Interviewer: The binder covers a patch of strands and adjoining loops on a MoaD/ThiS family protein from a candidate division NC10 bacterium. It is a nanobody, numbered sequentially along its chain.

The target is: MQDTKLGVREPIAVKVVMLGKSTQELVRDPGTTLADILAEQGVSGQMEARVNGETAHPSRRLADRDVVLLVPKIRGGTR

The starting binder is: EVKLVESGGGLVQPGGSLRLSCAASGSISSLLVVGWYRQTPGKQRDLVADITDDGITSYGDSVKGRFTISRDNTKNTVYLQMNSLKPEDTAVYYCYGLTYSGEEYWGQGTQVTVSS

A model of the two together, with the target as the first chain:
């Protein structure tokens, strides 16, 4: 009767927003990191990422309903 | 729980200016991104401008240099200053907001008409 699925967690839904371009909702495994999302999205070095409005380390594990915002870097190494 | 209400639209001659306002009924500080889109009949909504909670802005190519978006958190309001207006700027302008929890809100729209 006991459901012993310890270590099995529900998928997370993360909203990924490229400022001025797109908004997507992605469903991913628990343990997905910011770095995983950045790699999947092909994010260039011209962009910075924020989680829920704050800069986060790429190793940060994302939680359900997190919002990843990708913005141009303020200091603008223009290309 | 955020409502967005646009104002400031109207009829203006080519070369004129208008300032649009978007007032938030909830706290604007709950909005990660606020901005303006516009739509002509039969077309998709196009980005005009947006601004993050800490002031990073983005503009559509056709409005760069003519439009300026700004955000006043003390008044819970976002502004779009539109200068050097052209007939091609004629559209319904919608305020858009995205919360830190990923909820999206749209205003009802305000008509801007640039015509002689």
């Amino acid at each position: 009767m006991q459901d012993t699925k310890l270590g099995v967690r529900e998928p997370i839904a993360v909203k990924v927003v490229m400022l001025g371009k797109s908004t997507q909702e992605l469903v991913r495994d628990p343990g997905t990191t910011l770095a995983d999302i950045l790699a999947e999205q092909g994010v260039s070095g011209q962009m910075e990422a924020r989680v829920n409005g704050e800069t986060a380390h790429p190793s940060r594990r994302l939680a359900d309903r997190d919002v990843v915002l990708l913005v141009p870097k303020i200091r603008g190494g223009t290309r | 729980e955020v409502k967005l209400v646009e104002s400031g639209g109207g009829l203006v001659q080519p070369g004129g200016s208008l300032r649009l306002s978007c007032a938030a009924s909830g706290s604007i500080s709950s909005l990660l991104v606020v901005g303006w889109y516009r739509q002509t009949p039969g077309k998709q909504r196009d980005l005009v401008a947006d601004i993050t909670d800490d002031g990073i802005t983005s503009y559509g190519d056709s409005v760069k240099g003519r439009f300026t978006i700004s955000r006043d958190n003390t008044k819970n309001t976002v502004y779009l200053q539109m200068n050097s207006l052209k007939p091609e700027d004629t559209a319904v302008y919608y305020c858009y907001g995205l919360t830190y929890s990923g909820e999206e809100y749209w205003g009802q729209g305000t008509q801007v008409t640039v015509s002689s």

What holds them together?

Designer: The binder's CDR1 and CDR2 meet the target's Leu19, Gly20, Leu69 and Val71, with a salt bridge to Arg50, while CDR3 reaches Lys15, Val17, Asn52 and Gly53. All structures and binding effects here come from prediction, with nothing measured. Each step is compared with the incumbent, the best design so far.

Interviewer: Take E104D, in CDR3, where Glu104 grazes the target's Lys15 and Thr23.

Designer: Predicted binding is about unchanged, and the incumbent stays. Asp104 forms a salt bridge with Lys15, but either acid seems to serve.

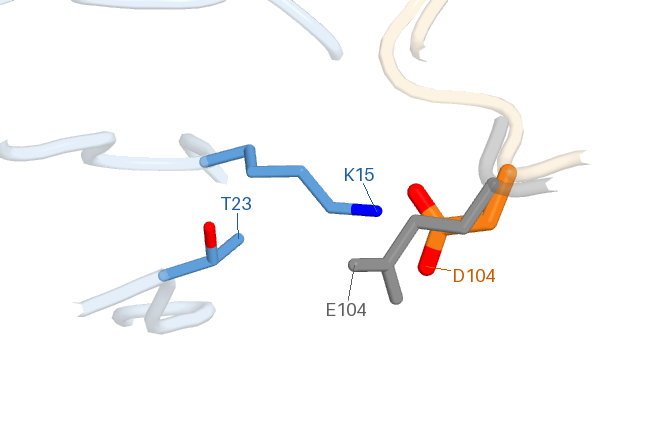
E104D beside the target's Lys15 and Thr23, with the old side chain gray, the new one orange and target residues blue. The close-ups each come from a single predicted structure, whose polar contacts are dashed; only those that persist from model to model count as bonds in the text.

Interviewer: In CDR2, Ile56 rests against the target's Val71. What does I56H do?

Designer: It is predicted to bind better and becomes the incumbent. His56 keeps Val71 and reaches the target's Ile74, while the binder's Ser58 gains a hydrogen bond to the target's Gly20 backbone. The added contacts may help, as may a more polar side chain.

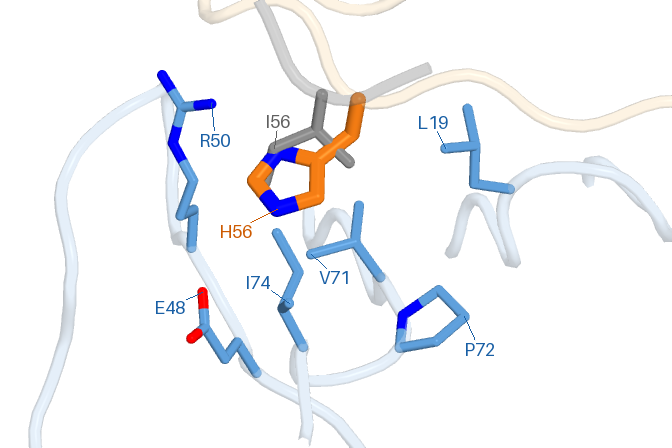
I56H with the target's Arg50, Val71, Pro72 and Ile74.

Interviewer: And G102N? Gly102, in CDR3, lies lightly against the target's Lys15 and Val67.

Designer: The calculation strongly disfavors it, so it is dropped. No reliable pose emerges, leaving no contacts to interpret. Perhaps this arrangement lacks room for the side chain.

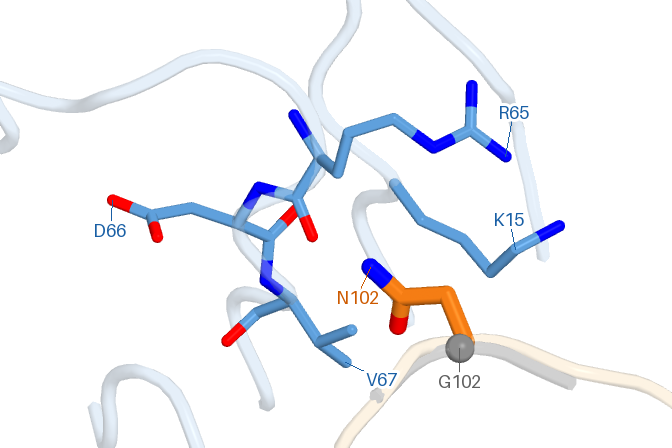
G102N laid onto the incumbent's pose, near the target's Lys15, Arg65 and Val67.

Interviewer: Ser58, in CDR2, contacts the target's Leu19 and hydrogen-bonds to the Gly20 backbone. What about S58G?

Designer: The modelled interface improves greatly, giving a new incumbent. Gly58 only brushes those residues, but contacts rearrange elsewhere. The binder's Leu32, Leu47 and Thr52 gain the target's Val67, Lys21 and Leu69, respectively. Its Val33 loses Leu19, Leu98 loses Val17, and Asp53 loses a salt bridge to Arg50. Removing the side chain probably lets the binder settle differently against the target's loop.

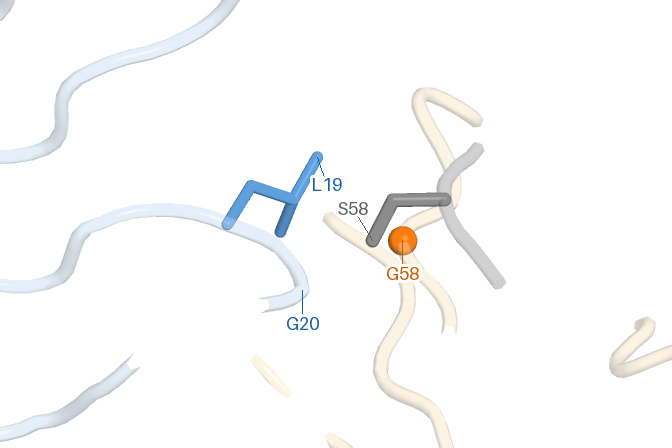
S58G opposite the target's Leu19 and Gly20.

Interviewer: Asp50, in CDR2, also contacts the target's Leu19 and hydrogen-bonds to the Gly20 backbone. How does D50L fare?

Designer: It is predicted to destabilize the complex and is set aside. Leu50 still meets Leu19, but a hydrocarbon side chain cannot make the hydrogen bond, which is the likely cost.

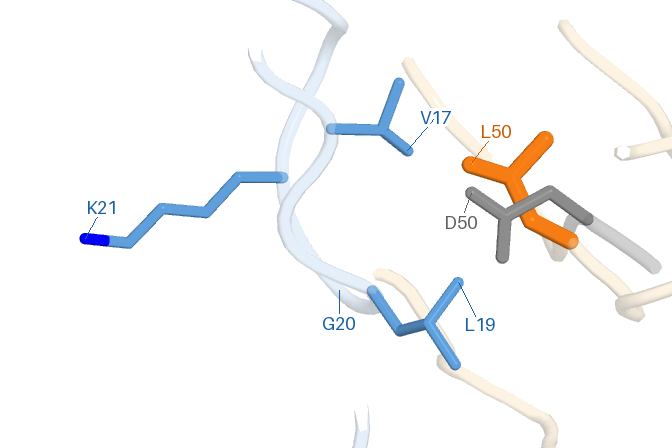
D50L with the target's Val17, Leu19, Gly20 and Lys21.

Interviewer: What happens with G58Q, where the binder's glycine just brushes the target's Leu19 and Gly20?

Designer: The variant is predicted to bind much worse, and glycine stays. It has no dependable pose; glutamine may crowd the target's loop.

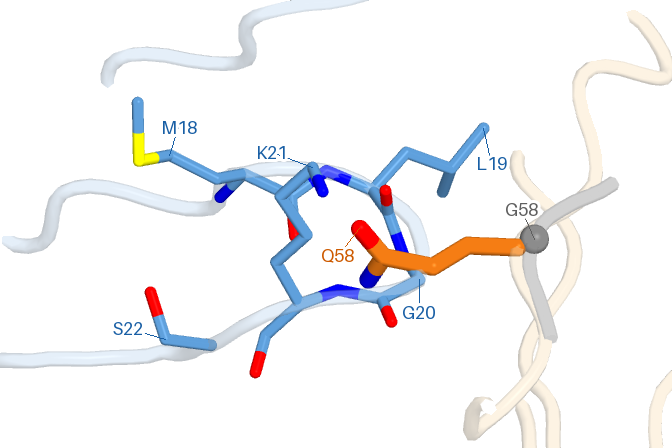
G58Q laid onto the incumbent's pose, beside the target's Met18 through Ser22.

Interviewer: And G58Y, putting a ring at that same light contact?

Designer: The calculation disfavors it heavily, again without a credible pose. Glycine remains, and its advantage over serine, glutamine and tyrosine suggests that space here is very tight.

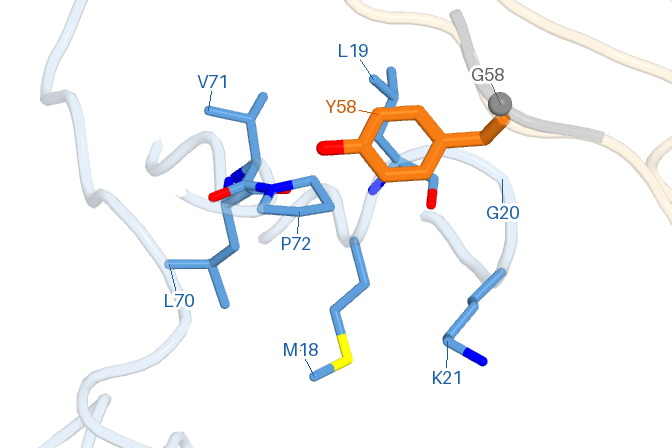
G58Y laid onto the incumbent's pose, near the target's Leu19, Gly20 and Val71.

Interviewer: The binder's Glu104 now lies against the target's Lys15. What does E104P do?

Designer: The modelled interface deteriorates, so glutamate is kept. Pro104 makes no lasting target contact, and the binder's Tyr100 loses the target's Asn52. Proline removes the charge that both acids offer Lys15, and may also distort CDR3.

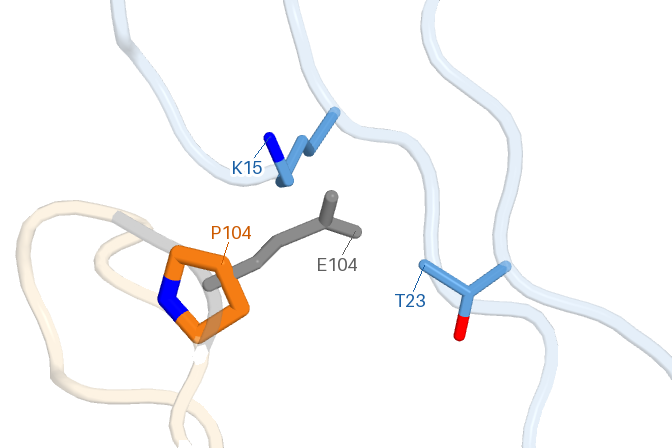
E104P with the target's Lys15 and Thr23.

Interviewer: In CDR1, Leu32 sits on the target's Val67 and Leu69. What about L32Y?

Designer: It is predicted to bind worse and is not retained. Tyr32 keeps both contacts and also reaches the target's Gly53, hydrogen-bonding to its backbone. Those contacts don't explain the loss, though leucine may fit the hydrophobic patch more comfortably.

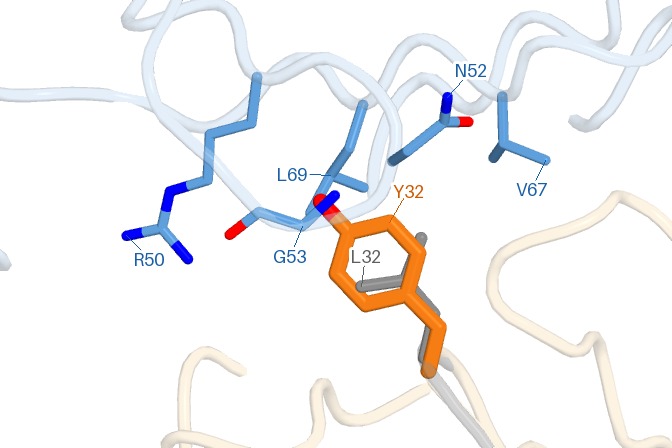
L32Y among the target's Gly53, Val67 and Leu69.

Interviewer: The binder's Gly102 now skims the target's Lys15, Arg65 and Val67. How does G102V turn out?

Designer: The calculation disfavors it, leaving the incumbent in place. Yet Val102 presses against those residues, the binder's Ser101 backbone hydrogen-bonds to Arg65, and its Glu104 forms a salt bridge with Lys15. The cost isn't evident from these contacts; branching so near the backbone might strain the loop.

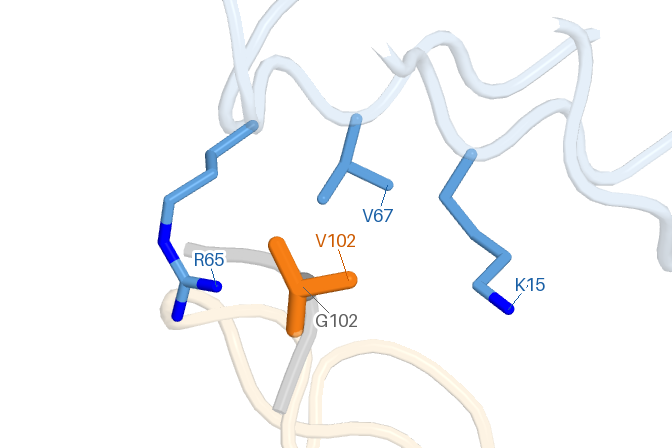
G102V facing the target's Lys15, Arg65 and Val67.

Interviewer: Leu98, in CDR3, leans on the target's Lys15. What follows from L98V?

Designer: It is predicted to destabilize the complex severely, and leucine stays. The pose shifts, with Val98 only grazing the target's Val17, Leu19 and Leu69. Valine probably lacks the reach to support the previous arrangement.

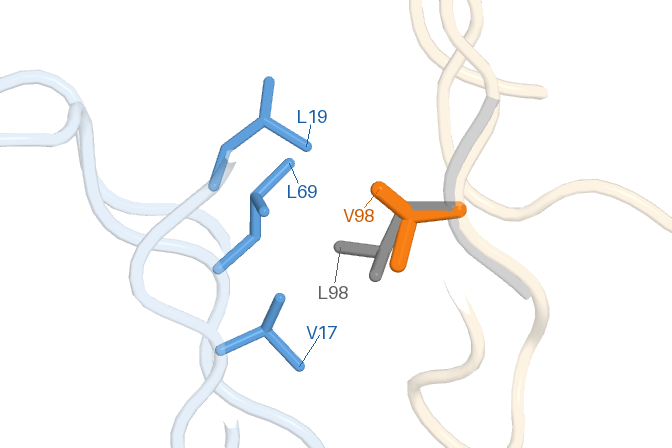
L98V with the old binder laid onto the new pose, near the target's Val17, Leu19 and Leu69.

Interviewer: Thr57, in CDR2, makes only glancing contact with the target's Leu19. What of T57M?

Designer: The calculation shows no real preference, so threonine stays. Met57 is just as marginal against Leu19, its extra length apparently unused.

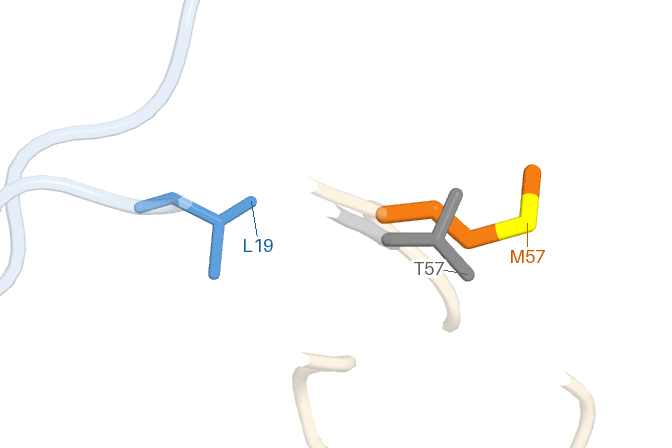
T57M near the target's Leu19.

Interviewer: And T57S, at the same glancing contact?

Designer: Predicted binding holds about level, and the incumbent stands. Ser57 still skims Leu19. The binder's Tyr100 loses the target's Asn52, which suggests that contact matters little.

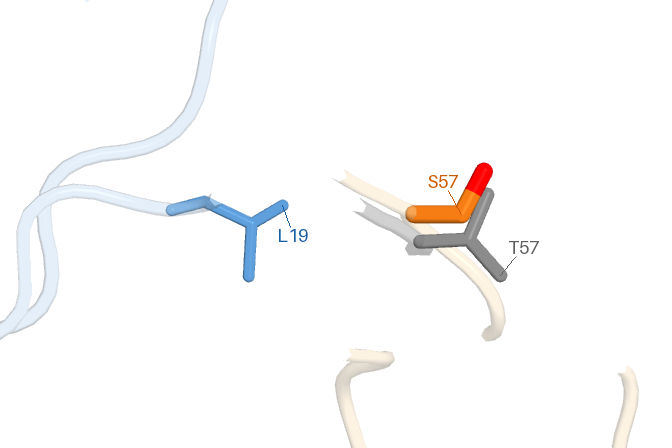
T57S beside the target's Leu19.

Interviewer: Tyr59, in CDR2, scarcely meets the target's Gly20. What does Y59Q change?

Designer: The modelled interface is about as good as before, and the replacement isn't adopted. Gln59 has the same faint contact, so the ring seems to contribute little.

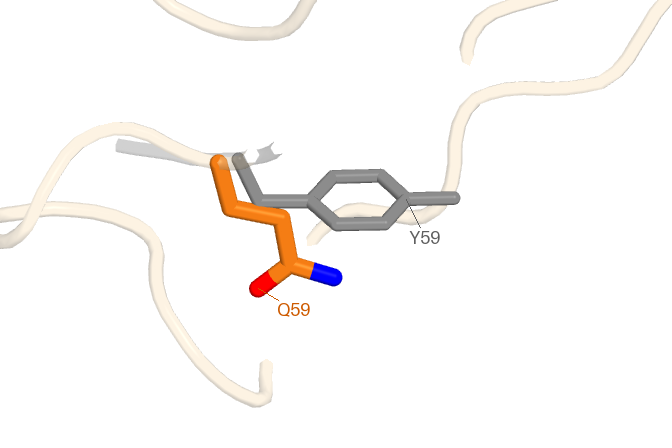
Y59Q, with no target residue close enough to be drawn.

Interviewer: What about Y59F, removing just the hydroxyl from that tyrosine near the target's Gly20?

Designer: It is neutral in the calculation, and tyrosine remains. Phe59 hardly reaches Gly20 either, consistent with a peripheral position.

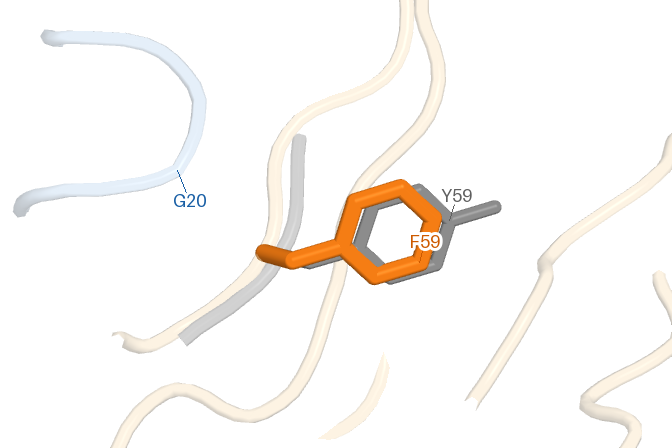
Y59F near the target's Gly20.

Interviewer: The next step is G102N on the present incumbent, whose Gly102 skims the target's Lys15, Arg65 and Val67.

Designer: This time it is predicted to stabilize the complex, and it is carried forward. Asn102 nestles against those residues. Its backbone hydrogen-bonds to Arg65, and its side chain to the Arg65 backbone. The binder's Ser101 backbone also bonds to Arg65, and its Glu104 forms a salt bridge with Lys15. Valine brought those neighboring gains too, so asparagine's own hydrogen bonding probably makes the difference. Only S58G separates this variant from the earlier G102N, suggesting that the resettled binder puts the amide where it can be used.

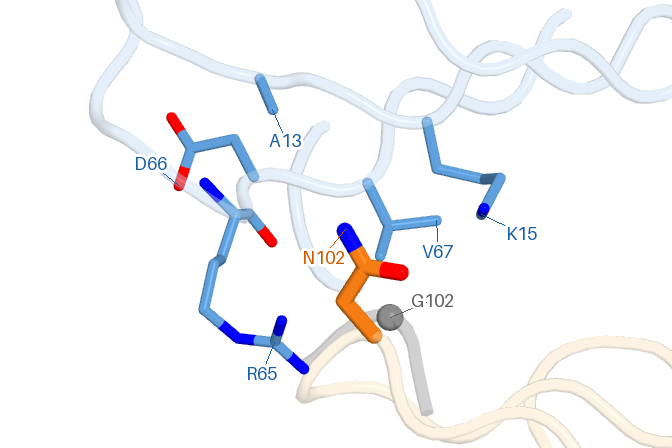
G102N with the target's Lys15, Arg65, Asp66 and Val67.

Interviewer: Back in CDR2, His56 rests on the target's Val71. What does H56Q do?

Designer: The calculation favors it, and it becomes the incumbent. Gln56 keeps Val71, while the binder's Asp53 regains its salt bridge with the target's Arg50. A flexible polar side chain may preserve the packing while letting the loop approach that arginine.

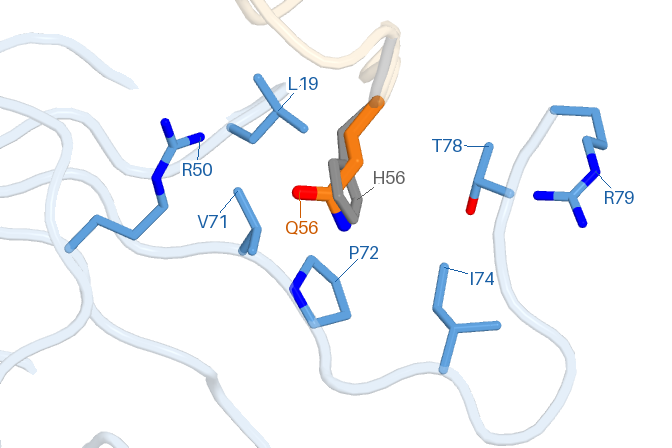
H56Q with the target's Arg50, Val71 and Ile74.

Interviewer: The binder's Leu98 now contacts the target's Lys15 and Val67. How does L98R fare?

Designer: It is predicted to bind far worse and is rejected. Arg98 keeps both contacts but brings positive charge close to Lys15. The binder's Tyr100 recovers the target's Asn52, but Asn102 loses its backbone hydrogen bond to Arg65, and Glu104 no longer packs against Lys15. Charge repulsion probably unsettles CDR3.

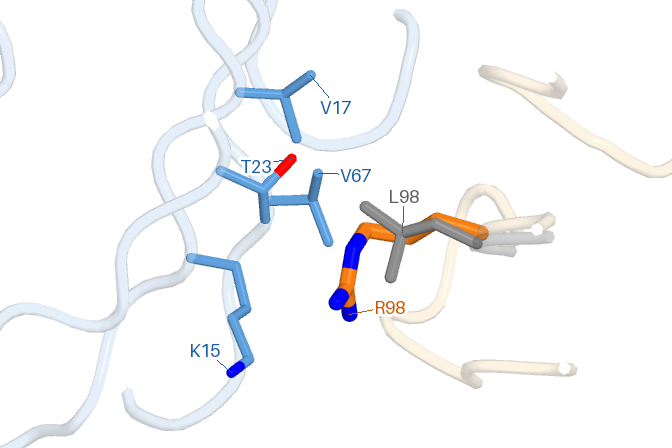
L98R among the target's Lys15, Val17, Thr23 and Val67.

Interviewer: Which design comes out best overall?

Designer: The one carrying I56Q, S58G and G102N. It is predicted to bind far better than the start, with a confidently modelled interface.

Its sequence is: EVKLVESGGGLVQPGGSLRLSCAASGSISSLLVVGWYRQTPGKQRDLVADITDDGQTGYGDSVKGRFTISRDNTKNTVYLQMNSLKPEDTAVYYCYGLTYSNEEYWGQGTQVTVSS

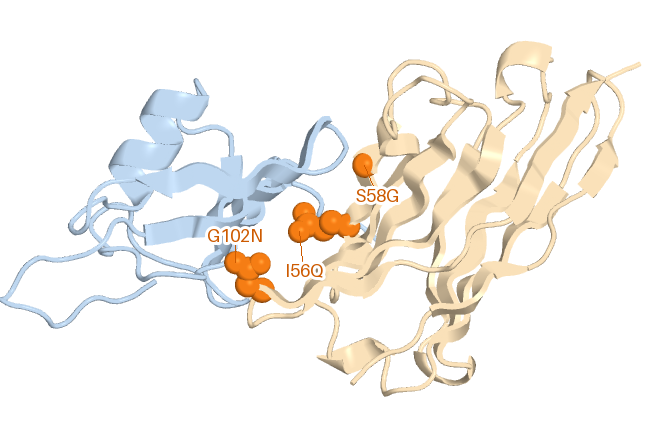
The final complex, with the target pale blue, the binder pale orange and side chains that differ from the start as orange spheres.

Interviewer: So what does this target want from a binder?

Designer: Against the target's Leu19 and Gly20 loop, the predictions favor glycine at binder position 58 and a hydrogen-bonding aspartate at 50. They favor leucines at 32 and 98, covering the target's Val67, Leu69 and Lys15, and glutamine at 56 against its Val71. Asparagine suits 102, bonding to the target's Arg65, provided Gly58 is present. Acids complement the target's positive charges, with the binder's Asp53 and Asp54 at Arg50 and Glu104 at Lys15.

Binder positions 57 and 59 appear tolerant. The predictions argue against bulk at 58, tyrosine at 32, leucine at 50, a shorter or positively charged side chain at 98, valine at 102 and proline at 104.